The target was V-type ATP synthase subunit F from Actinomycetes.

Target sequence: MSDFVAALGENVLLEGFGLAGASVYVAETEEDVRRSWAQLIGHAGVVILTPRAARAIGPAVGDPHSPLTVVLSS

Starting minibinder sequence: SNRIAAFAHSVRALADLIIMKVGDDEELKKKAIEIAEEYIEKFEEKGGTEEAMEKLFKEIGKRMQEEFPGVDIDFEDFFKQEVKRIKKLYN

This is the structural model for those sequences.
Amino acid sequence: MSDFVAALGENVLLEGFGLAGASVYVAETEEDVRRSWAQLIGHAGVVILTPRAARAIGPAVGDPHSPLTVVLSS
Amino acid sequence: SNRIAAFAHSVRALADLIIMKVGDDEELKKKAIEIAEEYIEKFEEKGGTEEAMEKLFKEIGKRMQEEFPGVDIDFEDFFKQEVKRIKKLYN
């Protein structure tokens, strides 16, 4: 099990997790989200996602081979 | 069983994120750990069935939303997604 915790999405929503120790992958477009997501598969144990990032990734969020995902509120 | 292990992994992963976010608040860290272990134990006591998983995940999502309002995680959504993921994993 990987201990690597990543956060992916708009920087303004992820600053608190970055300060807490998560590796932040800033992505402001769907293309950047998908690119960063592809890099995290197989490496991250947990990925914190902004709501927009979760929508850009879509059904893959629930894939058993994907990292565990945690979607931010509001 | 494999479903019990998957349930425990989901709950502990989220508790660890809560602990990371609450930082130096030792009371909240202890609470996150206690809630996680309480629900894992409850799931084991209920035999690790799919029906018990759905019920307990719904309950813990509501409880974490109530207990950790300062953490900006959608706990109910997380556990809804984990029900779907674990069903696919052990279906």

Nothing here was measured in the laboratory; every structure and every outcome is a prediction.

## Variant 1: R85N

The first mutation, R85N, replaced an arginine in binder helix 4 that lay against target P64 and L68. Predicted binding strength was far lower than for the starting design, which remained the parent, the design on which further mutations were made.

The variant could not be placed reliably on the target. Arginine has a hydrocarbon stem beneath its charged tip, and short, polar asparagine probably could not cover the same nonpolar surface.

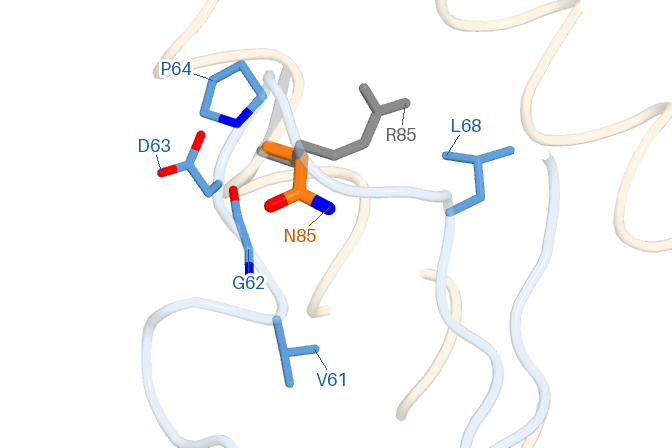
R85N laid onto the parent's pose, with the old side chain in gray, the new one in orange and target residues, including P64 and L68, in blue. The close-ups each come from a single predicted structure, whose polar contacts are dashed; a bond that most other predictions lack is treated as absent in the text.

## Variant 2: K21N

K21, in binder helix 1, rested against the ring of target F17. With K21N in place, modelled binding fell sharply, and the parent was kept.

No trustworthy bound structure emerged. Lysine can lay its methylene groups along an aromatic ring, so the likely cost was exchanging that nonpolar contact for an amide that prefers water.

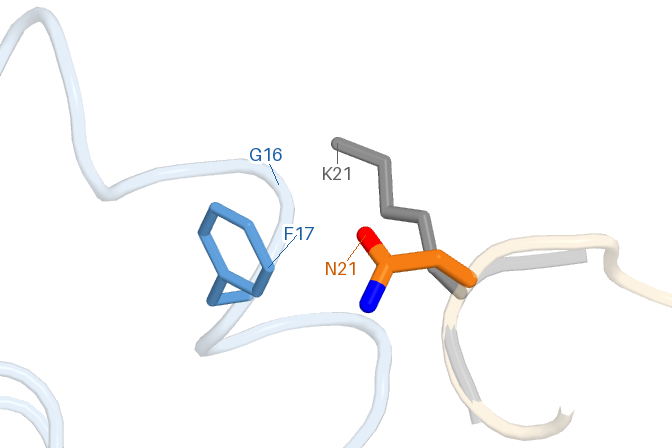
K21N beside target G16 and F17.

## Variant 3: I73Q

I73Q altered a binder loop residue that contacted target F17 and V70. Relative to the parent, it was predicted to strongly disfavor complex formation, and it was dropped.

The binder's position on the target became uncertain. Branched, nonpolar isoleucine suits a site between phenylalanine and valine, whereas glutamine would presumably have shed water there without finding hydrogen-bond partners.

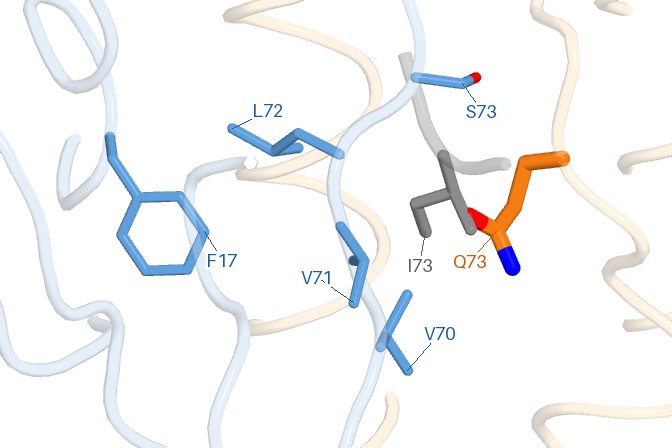
I73Q with target F17 and the stretch from V70 to S73.

## Variant 4: L89I

Near the end of binder helix 4, L89 touched target P64. According to the prediction, L89I made the binder about as good as before at holding the target, so leucine stayed.

I89 still met P64, while binder L17 lost its contact with target V5. The two isomers differ only in where they branch, and either shape apparently served against the proline ring.

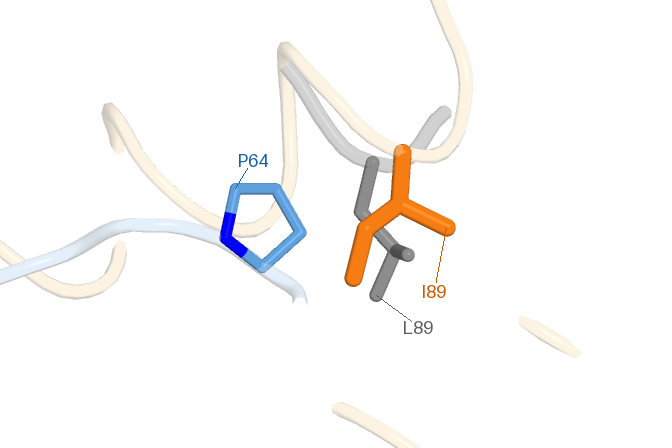
L89I next to target P64.

## Variant 5: K21L

K21L put leucine in place of the helix 1 lysine that leaned on target F17. Once it was introduced, the computed interaction strengthened, and this variant became the parent.

L21 kept the F17 contact. Together with K21N, this suggested that the site rewarded nonpolar bulk, which leucine supplies without a charge. Elsewhere, binder L14 lost contact with target V70, and binder L17 with target V5 and V46, so a better design need not touch more residues.

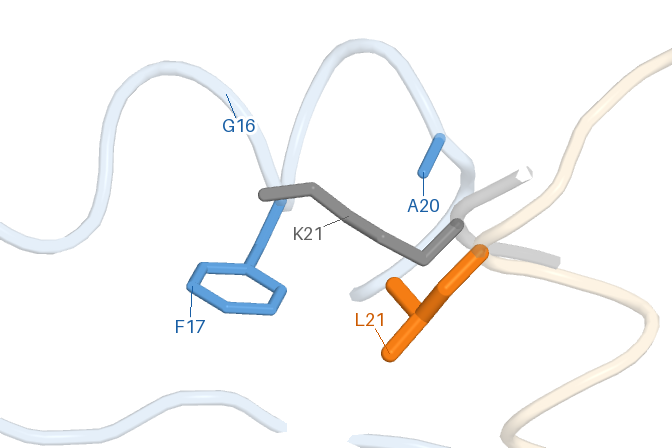
K21L with target G16, F17 and A20.

## Variant 6: L89F

L89F brought an aromatic ring to the helix 4 position where leucine met target P64. The mutation was roughly neutral for predicted affinity and was not carried forward.

F89 contacted the same proline and reached no new partner. Since leucine, isoleucine and phenylalanine fared alike, this contact seemed to depend little on the size or shape of the nonpolar group.

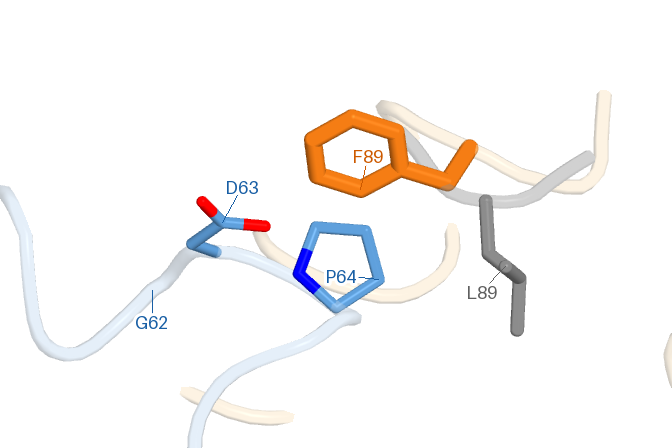
L89F near the target loop of G62, D63 and P64.

## Variant 7: R85T

In the K21L parent, binder R85 touched target G62 as well as P64 and L68. R85T shortened it to threonine. Computed binding strength was far below the parent's, and arginine was retained.

There was no dependable model of the complex to inspect. Like asparagine, threonine carries a polar group close to the backbone, which may have been poorly tolerated where the nonpolar stem of arginine had been.

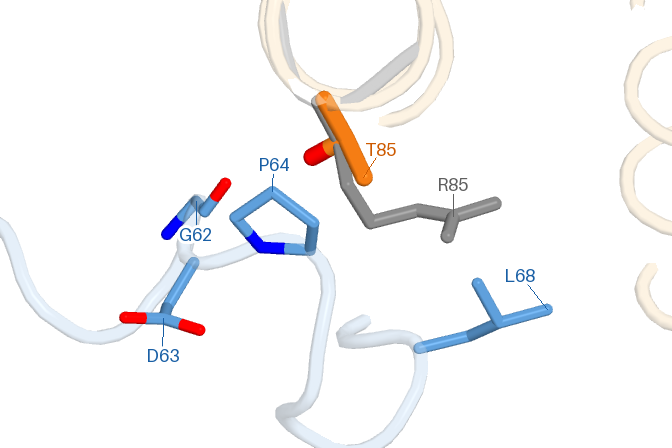
R85T laid onto the parent's pose, with target G62, D63, P64 and L68.

## Variant 8: F78N

F78, in binder helix 4, lay against T69 and V70 of a target strand. With F78N in place, predicted binding dropped steeply, and the parent stood.

The prediction did not settle on a bound arrangement. A phenyl ring offers a broad nonpolar face to a strand, and asparagine was probably too small, too polar or both to replace it.

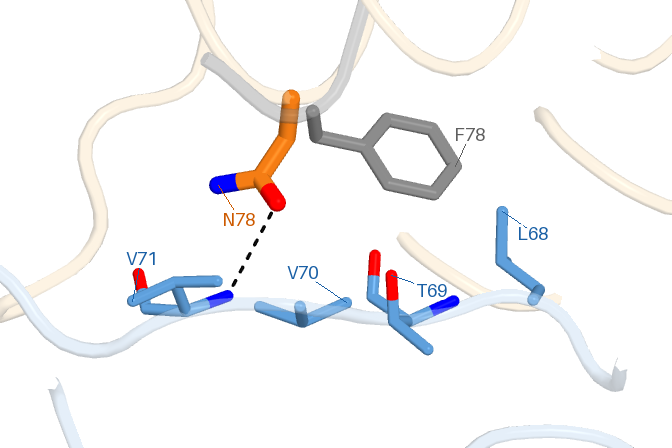
F78N against the target strand from L68 to V71.

## Variant 9: F78Q

F78Q exchanged the same ring, over target T69 and V70, for a longer amide. Compared with the parent, it seemed in the model to disfavor complex formation heavily, and phenylalanine stayed.

Again the binder could not be positioned with confidence. An extra methylene brought no rescue, pointing to a need for the ring's bulk or nonpolar character. Neither variant showed whether the side chain had to be aromatic.

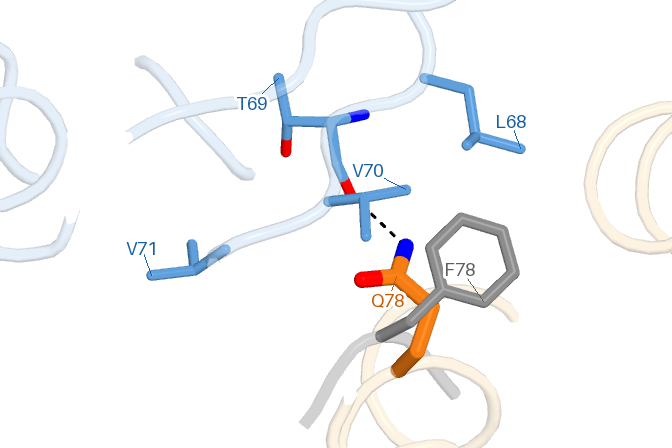
F78Q with target L68, T69, V70 and V71.

## Variant 10: D74F

Binder loop residue D74 was hydrogen-bonded to target V71, backbone to backbone. By the prediction, D74F left the binder worse at holding the target, and it was set aside.

F74 preserved that bond and added contacts with target V71, L72 and S73. Binder L14 regained target V70 and binder Q81 formed a hydrogen bond to target T69, while binder R85 lost target G62. These mostly added contacts did not explain the decline; perhaps aspartate better suited the loop's conformation.

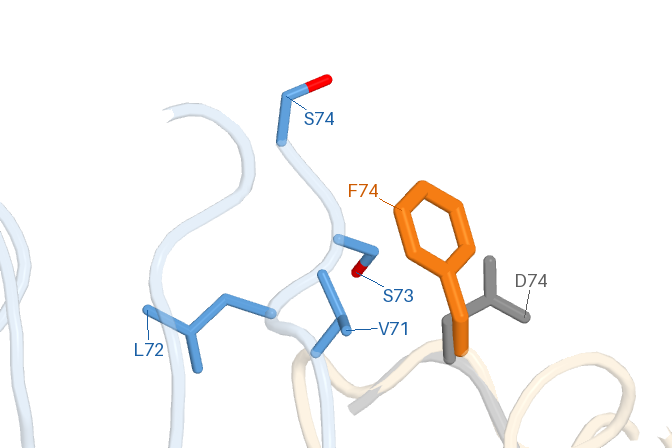
D74F alongside target V71, L72, S73 and S74.

## Variant 11: R85V

R85V placed valine at the helix 4 site where arginine contacted target G62, P64 and L68. After the exchange, the modelled interaction persisted at about the same strength, and the parent was unchanged.

V85 kept G62 and P64 but no longer reached L68. Valine has nearly the shape of threonine, with a methyl in place of the hydroxyl, yet it fared far better. Nonpolar character near the backbone therefore seemed to matter more here than length or positive charge.

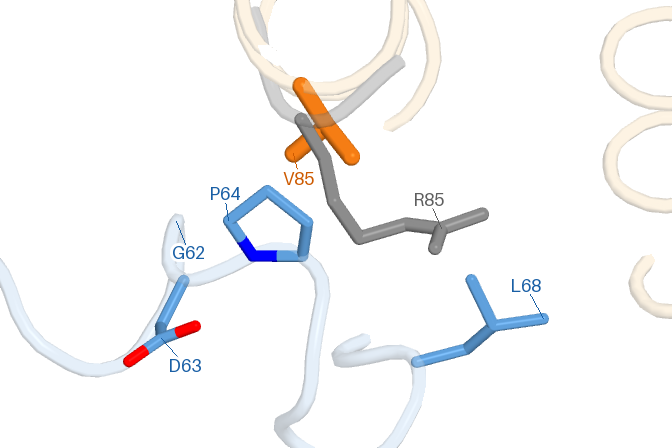
R85V facing target G62, D63, P64 and L68.

## Variant 12: D72V

D72V changed a binder loop aspartate whose backbone was hydrogen-bonded to that of target S73. The mutation had little effect on expected affinity and was not kept.

V72 retained the bond and made a further backbone hydrogen bond to S73. The carboxylate appeared dispensable, as is plausible for a residue that engages through its main chain, and the added bond brought no evident benefit.

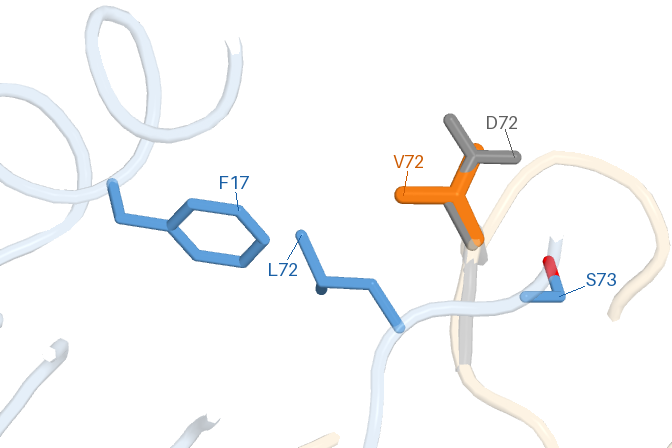
D72V near target F17, L72 and S73.

## Variant 13: R12E

R12E reversed the charge of a binder helix 1 residue that had no consistent contact with the target. Predicted binding strength seemed level with the parent's, so R12 remained.

E12 only grazed target M1, and binder R85 lost its contact with target G62. Position 12 probably lay too far toward the rim of the interface for its charge to count.

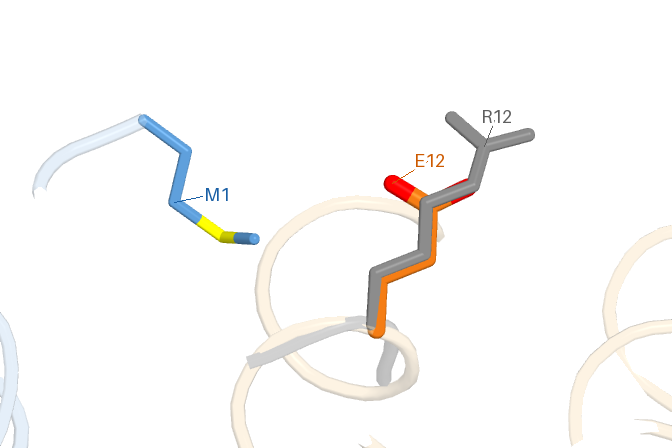
R12E and target M1.

## Variant 14: D72P

D72P introduced proline at the loop position that paired with the backbone of target S73. With this mutation in place, computed binding rose, and the design carrying K21L and D72P became the parent.

P72 kept the pairing, added a backbone hydrogen bond to S73 and touched target F17. Binder D74 gained contact with S73, while binder I73 lost a backbone hydrogen bond to it. Valine had made similar bonds at position 72 without benefit, so the gain more likely came from the proline ring, which may have stiffened the loop in a shape suited to binding or helped through the F17 contact.

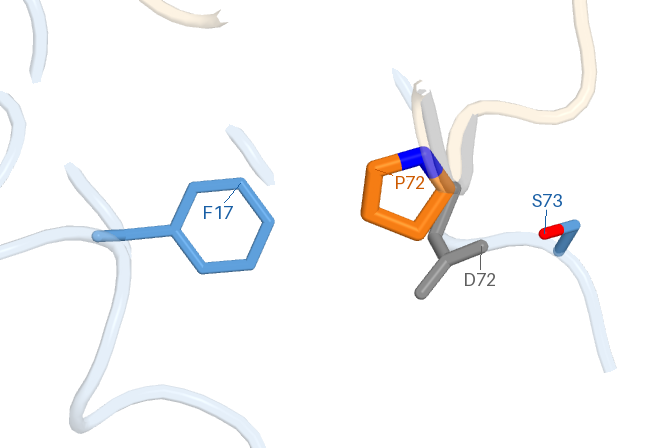
D72P with target F17 and S73.

## Variant 15: L17F

L17F enlarged a leucine in binder helix 1 that sat against target strand residues I48 and V70. Relative to the parent, complex formation was predicted to be much less favorable, and leucine was kept.

No credible bound structure was obtained. Both side chains are nonpolar, so the likely problem was fit: a rigid ring may have crowded a space that leucine already filled. The same exchange had been tolerated at binder position 89, showing how much the surroundings matter.

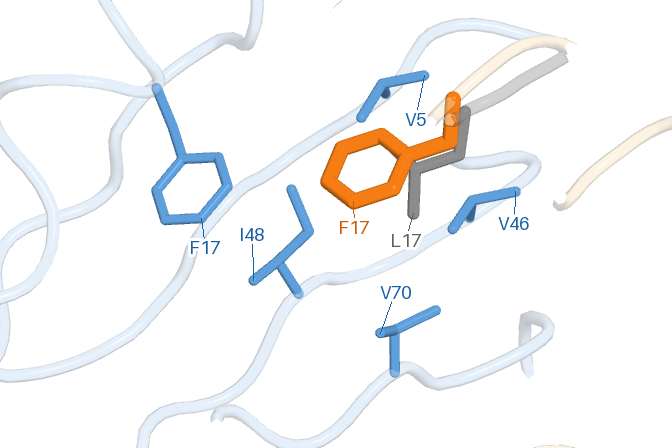
Binder mutation L17F among target V5, F17, V46, I48 and V70.

## Variant 16: D77L

D77, in binder helix 4, made only glancing contact with target V71. According to the prediction, D77L made the binder better at holding the target, and it joined K21L and D72P in the parent.

L77 settled against V71, and binder Q81 gained a hydrogen bond to target T69. Binder P72 lost contact with target F17, as did binder D74 with target S73. Leucine probably helped by covering a nonpolar side chain to which a carboxylate had little to offer.

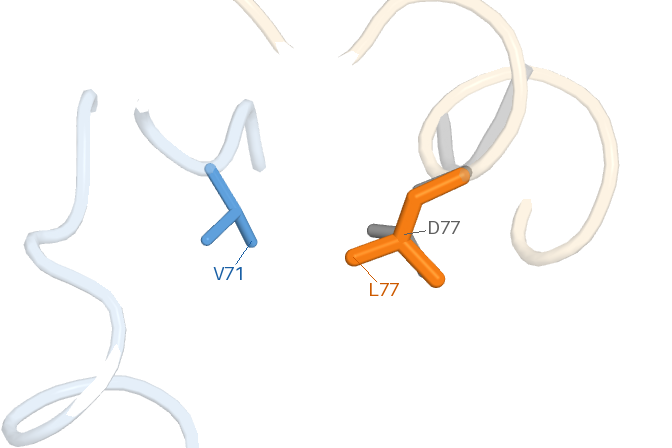
D77L beside target V71.

## Variant 17: H9Y

In this parent, H9 of binder helix 1 contacted target M1. Once H9Y was introduced, the predicted interaction remained much as it had been, and histidine stayed.

Y9 lay against target L68 instead of M1. Trading one nonpolar partner for another plausibly left little net change.

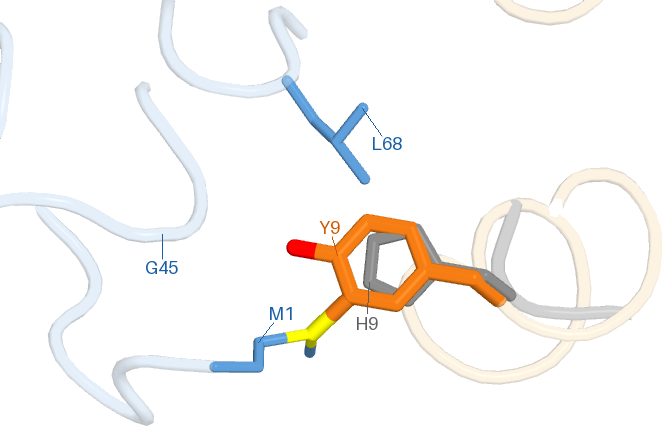
H9Y with target M1, G45 and L68.

## Variant 18: H9F

H9F gave the same position, where histidine touched target M1, a wholly nonpolar ring. The mutation was essentially neutral with respect to computed affinity and was not adopted.

Like tyrosine, F9 contacted target L68 in place of M1. The similar showing of all three rings suggested that their polar groups mattered little here.

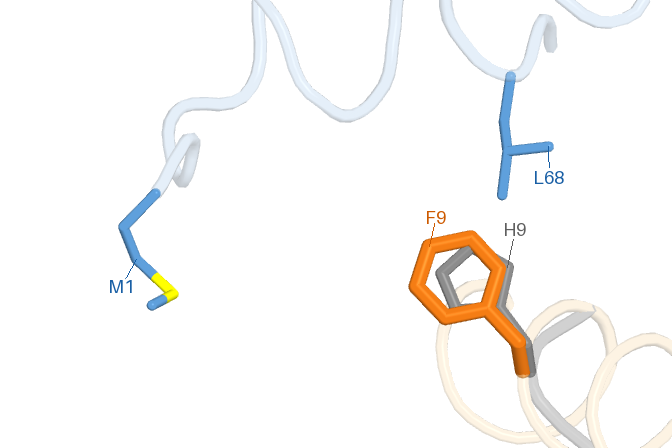
H9F near target M1 and L68.

## The resulting design and what the target favored

The best design overall carried K21L, D72P and D77L. It was predicted to bind far better than the starting design, and its interface was modelled with confidence.

Final sequence: SNRIAAFAHSVRALADLIIMLVGDDEELKKKAIEIAEEYIEKFEEKGGTEEAMEKLFKEIGKRMQEEFPGVPIDFELFFKQEVKRIKKLYN

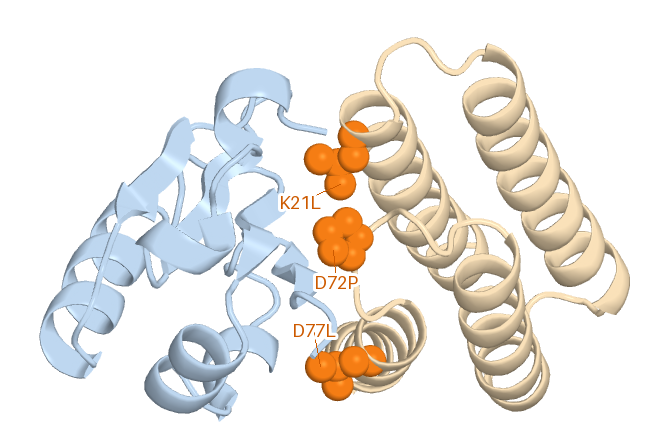
The whole final complex, with the target in pale blue, the binder in pale orange and the side chains from K21L, D72P and D77L as orange spheres.

The predictions favored a binder that covered the target's nonpolar surface with nonpolar side chains of suitable size. In binder helix 1, that meant L17 against target I48 and V70, and leucine at position 21 against target F17; M20 lay on target V5, A20 and G21 but was never varied. In the binder loop, they favored proline at 72, isoleucine at 73 against target V70, and aspartate over phenylalanine at 74, with the main chain bonded to target V71 and S73.

In binder helix 4, they favored leucine at 77 on target V71 and phenylalanine at 78 on target T69 and V70. Position 85, beside target P64, accepted arginine or valine, both nonpolar near the backbone. Binder positions 9, 12 and 89 tolerated the mutations tried.

The predictions argued against amides at binder positions 21, 73 and 78, short polar side chains at 85, and phenylalanine at 17 or 74.